# Nanobody design against a DUF1992 domain-containing protein from Anaerolineae

Target sequence: MSWWQRLAEERIRQAQAEGAFDDLPVGVPLPEDDFPPGLPDEWRLAWKVLRNNDLVPSWLAKRRALQADVAAWREALNRATGQDLPRLRREMEALNRRIRDYNLEAPHPVWQLLPLRWP

Starting nanobody, numbered sequentially along the chain: QVQLQESGGGLVAAGGSLRLSCAASGNTFNVNAYGWYRQAPGKERELVASIAYAGFTKYADSVKGRFTISRDNAKNTVYLAMASLKPEDTAVYYCAAGETIEQYKVFTKEEEYDYWGQGTQVTVSS

In silico complex, binder last:
């Protein structure tokens, strides 16, 4: 069991002791639009508990920032001329260092990001 | 520049099977998501199946249980195994590929795919 699952289970147990699940609104579905596709269903309750308590792990915030910066880099590369290429290569290398550092914090391999490769 | 080449289409009787292949070539290093779309004459192109880098899949309801998408990362090739074919499966089938750094995300929107093949015809006779 990963540290993420231990943390989620502890938060679920704590929320159950505080009655968090006893007061769920009738007829209003819990938000599931943030649950990553393909994760095991046993993680759904833990994810809902974290979201309902406004808990965003720092690794998730870093992941989202990285994804935005990679998307911007891809867009710039698609528009690039030969004059842009040395800068874009340096930016890719910096992004890959950030990806490597983020992957050390990711709670499970499915959350890790793939490194960029220079075309 | 990524090029996608579909193969394996043809004419098949209802209830039969076909296996489509799509080979990716060129600068495929960041291509990590694949999908199959189809377009029947006079219809909008629709998602058939998608596959993520880590092997997670999504299927259209109309093909669940009959079609299987798979990939071979060493060959940069994606497959669509089609079984129990019906006349309504008749369409041009397109391979699509997209760049992503996410391992689990399955692309479901046409605009998420950067590259498209020219298509292969599948015709299912009654």
């Amino acid at each position: 069991m990963s540290w993420w699952q231990r943390l989620a289970e502890e938060r679920i147990r704590q929320a159950q002791a505080e009655g968090a699940f006893d007061d769920l609104p009738v007829g209003v579905p819990l938000p599931e639009d943030d649950f990553p596709p393909g994760l095991p269903d046993e993680w759904r309750l833990a994810w809902k508990v974290l979201r309902n308590n406004d808990l965003v792990p720092s690794w998730l915030a870093k992941r989202r920032a990285l994804q935005a910066d990679v998307a911007a880099w891809r867009e710039a590369l698609n528009r690039a001329t030969g004059q842009d290429l040395p800068r874009l290569r340096r930016e890719m290398e910096a992004l890959n260092r950030r990806i490597r550092d983020y992957n050390l914090e990711a709670p499970h391999p499915v959350w890790q990001l793939l490194p960029l490769r220079w075309p | 520049q990524v090029q996608l080449q579909e193969s394996g289409g043809g004419l098949v009787a209802a209830g039969g099977s076909l296996r489509l292949s799509c080979a990716a070539s060129g600068n495929t290093f960041n291509v990590n998501a694949y999908g199959w779309y189809r377009q029947a004459p006079g219809k909008e192109r629709e998602l058939v199946a998608s596959i993520a880098y880590a092997g997670f899949t999504k299927y259209a309801d109309s093909v669940k249980g009959r079609f299987t998408i798979s990939r071979d990362n060493a060959k940069n090739t994606v497959y669509l195994a089609m079984a129990s074919l019906k006349p309504e499966d008749t369409a041009v089938y397109y391979c699509a590929a997209g760049e992503t750094i996410e391992q689990y995300k399955v692309f479901t929107k046409e605009e998420e795919y950067d590259y498209w093949g020219q298509g292969t015809q599948v015709t299912v006779s009654s």

All structures and binding effects described here were predicted by computation, not measured.

1. Changing Glu102→Arg and Tyr104→Trp in the nanobody's CDR3 gave weaker predicted binding than the starting design. Glu102 had formed a salt bridge with target Arg63 and a hydrogen bond with target Gln67, while Tyr104 lay against the target's Pro36, Val110 and Trp111. The variant could not be placed reliably, but arginine facing arginine was a plausible liability.

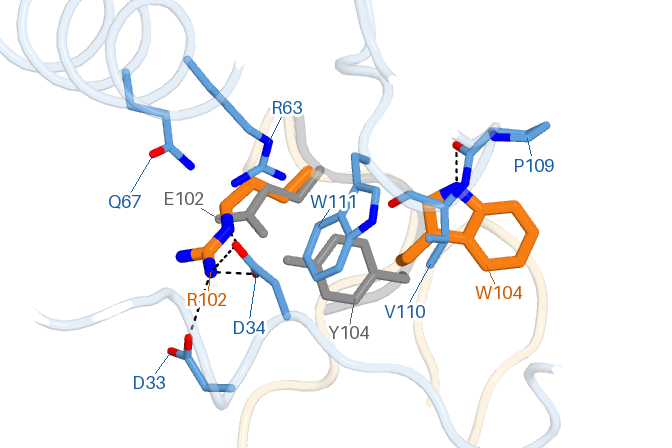
Glu102→Arg and Tyr104→Trp near target Arg63, Gln67 and Val110, with old side chains gray, new ones orange and target residues blue. These views use one predicted model apiece and draw its polar contacts as dashes; only those that persist from model to model count as bonds in the text.

2. With Thr100→Phe, Glu102→Ile and Asp114→Trp in CDR3, predicted affinity was lower, and no dependable binding mode emerged. Thr100 had made no consistent contact, but the two acids had paired with target Arg63 and Arg74. Hydrophobic replacements could not supply those salt bridges, which may explain the loss.

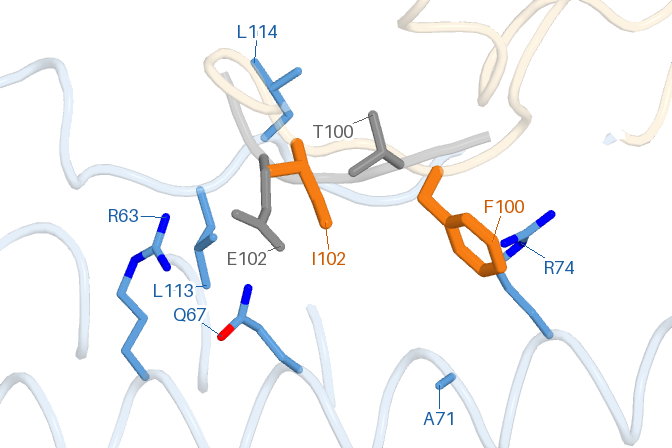
Glu102→Ile and Thr100→Phe, overlaid on the earlier complex near target Arg63, Gln67 and Leu114.

3. Asn30→Asp in CDR1, Tyr53→Leu in CDR2 and Ile101→Trp in CDR3 weakened predicted binding. Asn30 had hydrogen-bonded to the backbone of target Arg117, and Tyr53 had rested on target Leu114. Ile101 had nestled among the target's Val70, Leu113, Leu114 and Leu116, where tryptophan may have been too bulky, although the variant's position was too uncertain to tell.

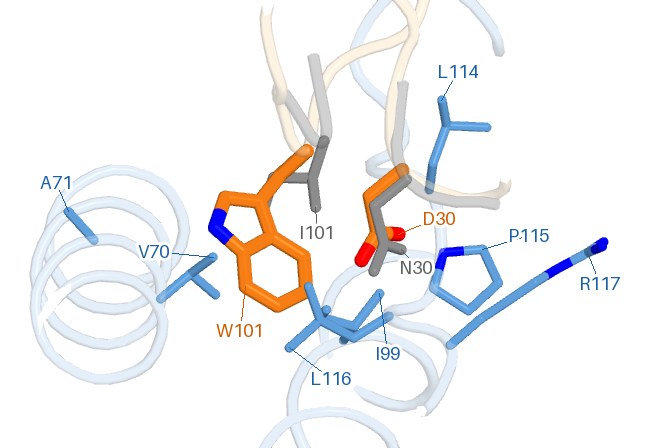
Ile101→Trp and Asn30→Asp, overlaid on the earlier complex near target Val70, Leu116 and Arg117.

4. The combination of Tyr53→Ala, Glu99→Phe and Gln103→Thr raised predicted affinity and replaced the starting design as the running best. In CDR3, Phe99 gave up a salt bridge with target Arg74 but lay against that residue and target Leu116, while Thr103 added a backbone-to-backbone hydrogen bond with target Gln112. These gains apparently outweighed Ala53's retreat from target Leu114 and the loss of several CDR1 contacts.

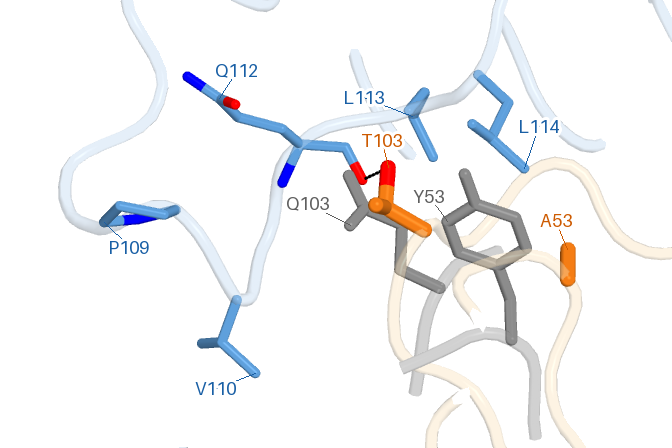
Gln103→Thr and Tyr53→Ala near target Gln112, Leu113 and Leu114.

5. Predicted binding was stronger with Ala54→Asn and Phe56→Leu in CDR2, and both were carried forward. Neither position touched the target consistently before or after. The nanobody's Phe29 newly reached target Leu77, but the contacts offered no direct explanation for the gain.

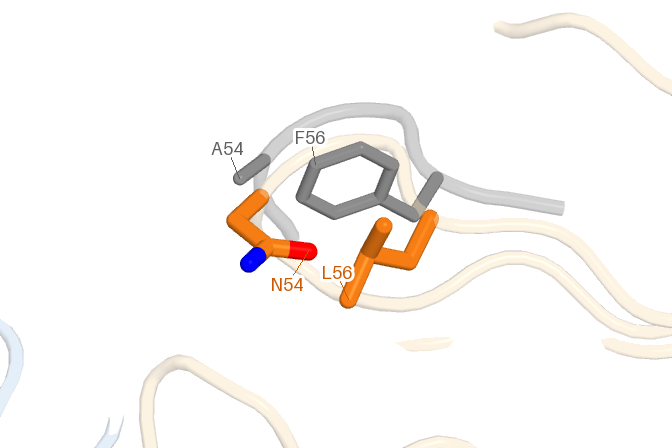
Phe56→Leu and Ala54→Asn, with no target residue close enough to be drawn.

6. Asn30→Arg and Asn32→Tyr in CDR1 made predicted binding much weaker. In the running best, Asn30 had hydrogen-bonded to target Arg74 and Asn78, and Asn32 had only grazed target Leu114. The variant had no trustworthy placement, so the cause remained unclear.

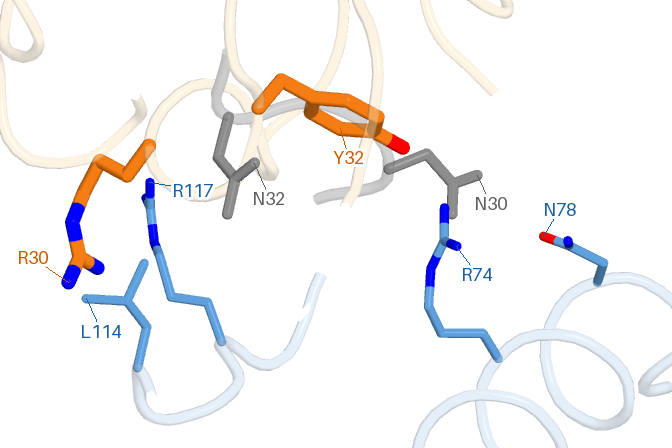
Asn30→Arg and Asn32→Tyr, overlaid on the earlier complex near target Arg74, Asn78 and Leu114.

7. A variant with Asn30→Ile, Ile101→His and Tyr104→Trp had far lower predicted affinity and no well-defined position on the target. Isoleucine could not reproduce Asn30's side-chain hydrogen bonding, and histidine put a polar ring where Ile101 had met target Val70 and Leu113. Either could have contributed, as could enlarging Tyr104 beside target Val110.

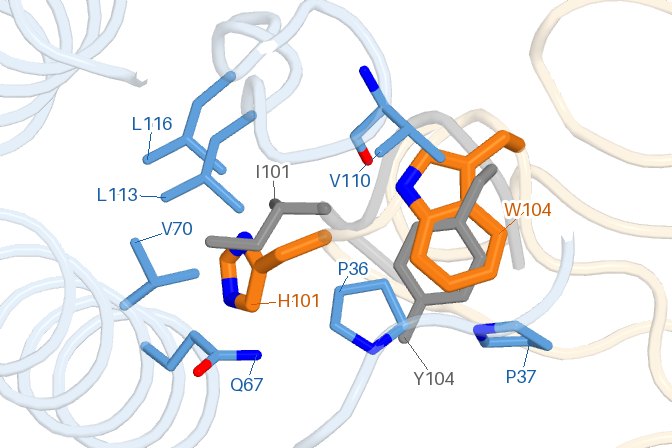
Ile101→His and Tyr104→Trp, overlaid on the earlier complex near target Val70, Val110 and Leu113.

8. Predicted affinity fell sharply with Phe29→Tyr, Thr100→Asp and Ile101→Ser. Phe29 had touched target Leu77 and Pro119, and Thr100 had just brushed target Leu114. No reliable complex emerged, but a small polar serine at 101, with a new charge next door, seemed a poor match for the target's hydrophobic patch.

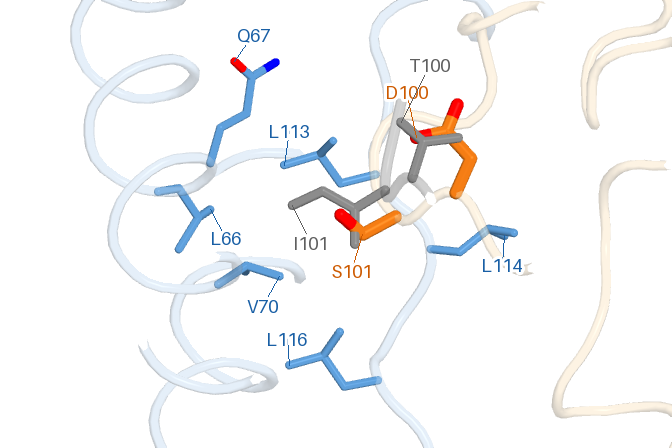
Ile101→Ser and Thr100→Asp near target Val70, Leu113 and Leu114.

9. Asn30→Thr, Thr103→Gly and Tyr104→His together lowered predicted affinity. Thr30 kept the hydrogen bonds to target Arg74 and Asn78, and His104 added one to the backbone of target Val110. Gly103, however, lost the bonds to target Gln112 and most of the contact with target Leu114. That was the likeliest cost, since glycine offers no side chain and makes a loop more flexible.

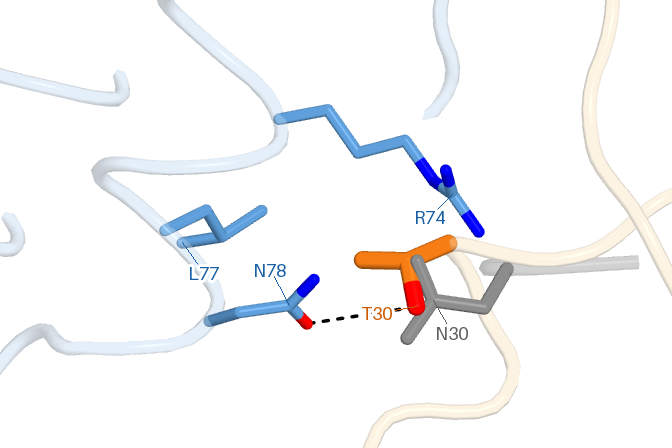
Asn30→Thr near target Arg74, Leu77 and Asn78.

10. Asn27→Ser, Asn30→Ile and Tyr104→Glu left predicted binding far weaker, with the nanobody's placement unresolved. Asn27 had had no regular partner. Losing Asn30's polar side chain may have mattered, as may putting a carboxylate where Tyr104's ring had covered target Val110.

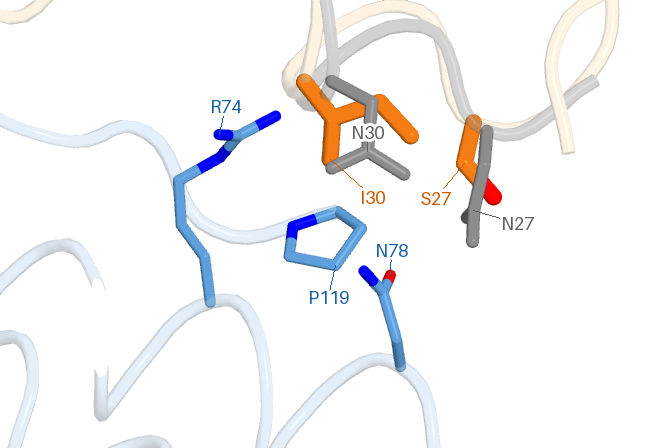
Asn30→Ile and Asn27→Ser, overlaid on the earlier complex near target Arg74, Asn78 and Pro119.

11. With Phe29→Tyr, Ala53→Tyr and Thr103→Gln, predicted affinity was higher, and this variant became the running best. Tyr29 lay along target Arg117, Trp118 and Pro119, and Asn30 moved from target Arg74 and Asn78 to target Leu116 and Arg117. The restored Tyr53 again covered target Leu114, while Gln103 bonded to the backbone of target Pro109 and Gln112. Closer engagement of the target's C-terminal stretch probably helped, though no single change could be credited.

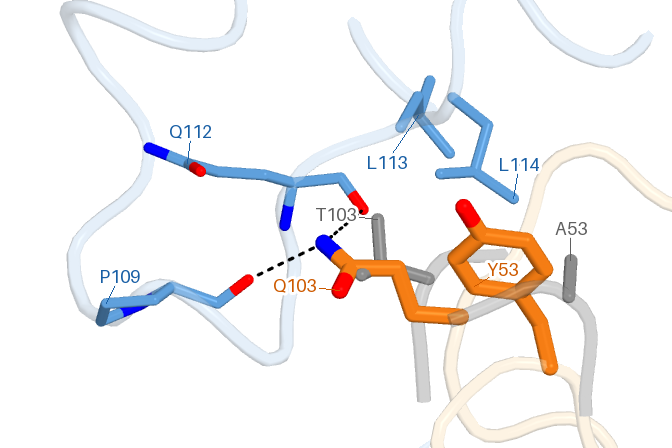
Thr103→Gln and Ala53→Tyr near target Pro109, Gln112 and Leu114.

12. Asn30→Arg, Tyr53→Ala and Gln103→Thr gave weaker predicted binding. Arg30 turned toward target Arg74 and Asn78, abandoning the backbone of target Pro115 and Arg117. Thr103 still bonded to target Gln112, but Ala53 scarcely reached target Leu114, and the nanobody's Leu56 lost a contact it had acquired with target Pro37. The previous gain seemed to have been partly undone.

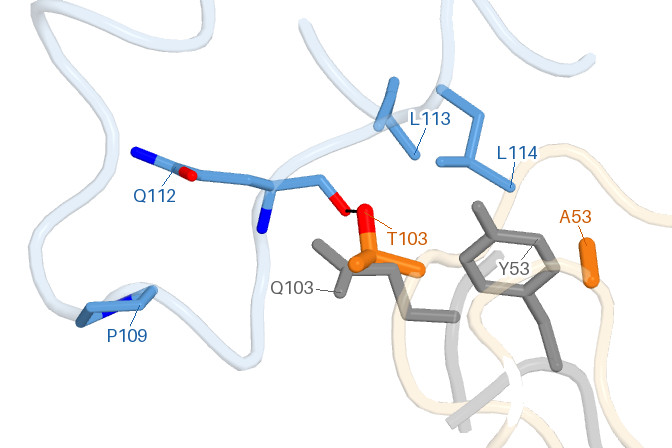
Gln103→Thr and Tyr53→Ala near target Pro109, Gln112 and Leu114.

13. Predicted affinity was also lower with just Asn30→Arg and Gln103→Thr. Arg30 rested on target Pro119 without replacing Asn30's hydrogen bonds, and Thr103 bonded to the backbone of target Val110 instead of Pro109 and Gln112. The nanobody's Phe99 also lost touch with target Val70, so retaining Tyr53 was evidently not enough.

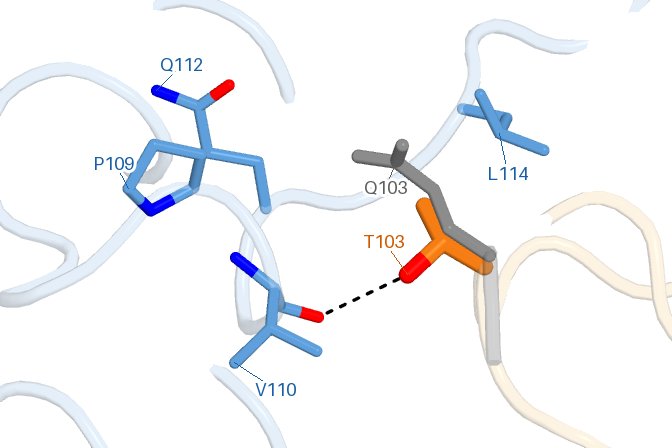
Gln103→Thr near target Pro109, Val110, Gln112 and Leu114.

14. Combining Asn30→Arg, Gln103→Thr and Asp114→Lys made predicted binding much weaker. Arg30 bonded to the backbone of target Trp118 and Pro119, and Thr103 behaved as before. Lys114 lost the salt bridge with target Arg74 and found no other partner, while the nanobody's Phe99 also left that arginine. Only the lysine distinguished this variant from the preceding one, so the charge reversal probably caused the extra loss.

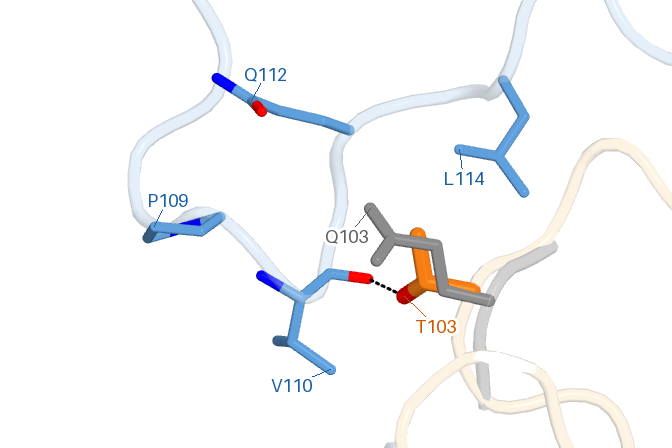
Gln103→Thr beside target Val110, Gln112 and Leu114.

15. Asn30→Arg, Asn32→Tyr and Gln103→Thr strengthened predicted binding, and all were kept. Thr103 again bonded to the backbone of target Val110, and the nanobody's Asn27 gained a hydrogen bond to that of target Trp118. Yet Arg30 sat near the like-charged target Arg117, and Tyr32 traded contact with target Leu114 for a glancing one with target Arg74. Comparison with variant 13 credited the gain to Tyr32, though its own contacts did not explain it. The same CDR1 pair had fared badly in variant 6, with Phe29 and Ala53, so its effect appeared to depend on those surroundings.

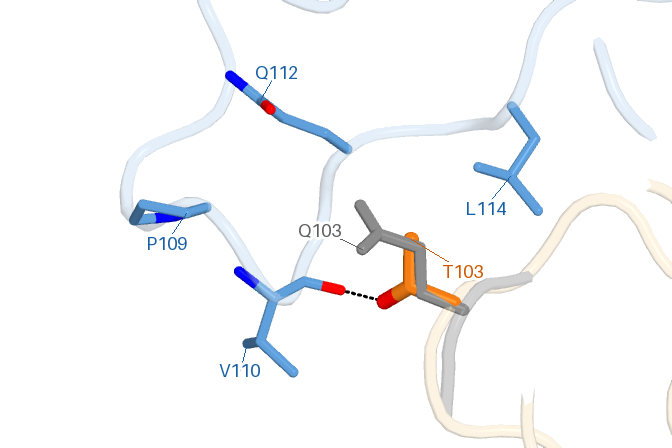
Gln103→Thr among target Pro109, Val110, Gln112 and Leu114.

Variant 15 was the best overall, with far higher predicted affinity than the starting design and a moderately confident modelled interface. It carried Phe29→Tyr, Asn30→Arg, Asn32→Tyr, Ala54→Asn, Phe56→Leu, Glu99→Phe and Gln103→Thr.

Final sequence: QVQLQESGGGLVAAGGSLRLSCAASGNTYRVYAYGWYRQAPGKERELVASIAYNGLTKYADSVKGRFTISRDNAKNTVYLAMASLKPEDTAVYYCAAGFTIETYKVFTKEEEYDYWGQGTQVTVSS

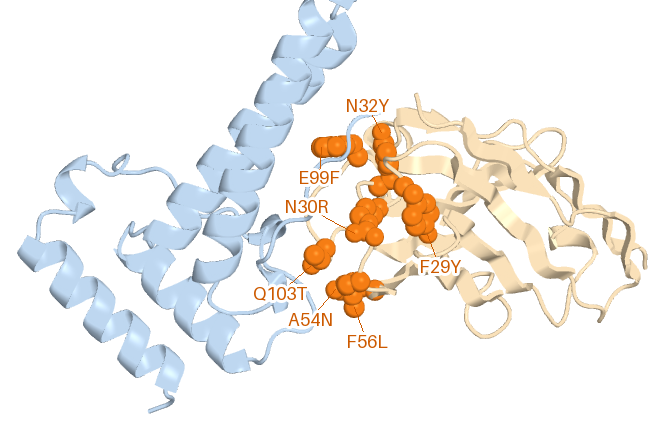
The final complex, with the target pale blue, the nanobody pale orange and side chains that differ from the start as orange spheres.

The predictions favored a hydrophobic CDR3 core flanked by acids. Nanobody Ile101 fitted against target Val70, Leu113 and Leu114 and paired with the Leu114 backbone, while nanobody Phe99 covered target Val70, Arg74 and Leu116. Glu102 and Asp114 on the nanobody met target Arg63 and Arg74, respectively. Nanobody position 103 suited threonine or glutamine, both able to bond to the target backbone while touching its Leu114. Around this core, the nanobody's Tyr53 lay on target Leu114 and its Tyr104 on target Pro36, Pro37 and Val110. CDR1 preferences depended on context, with Arg30 part of an improvement only alongside Tyr29, Tyr32 and Tyr53.

The clearest thing to avoid was a positive charge at nanobody position 114. Variants that removed the acid at 102, put a bulky or polar residue at 101, placed glycine at 103 or replaced Tyr104 were also predicted to bind more weakly, although each of those changes was only tested alongside others.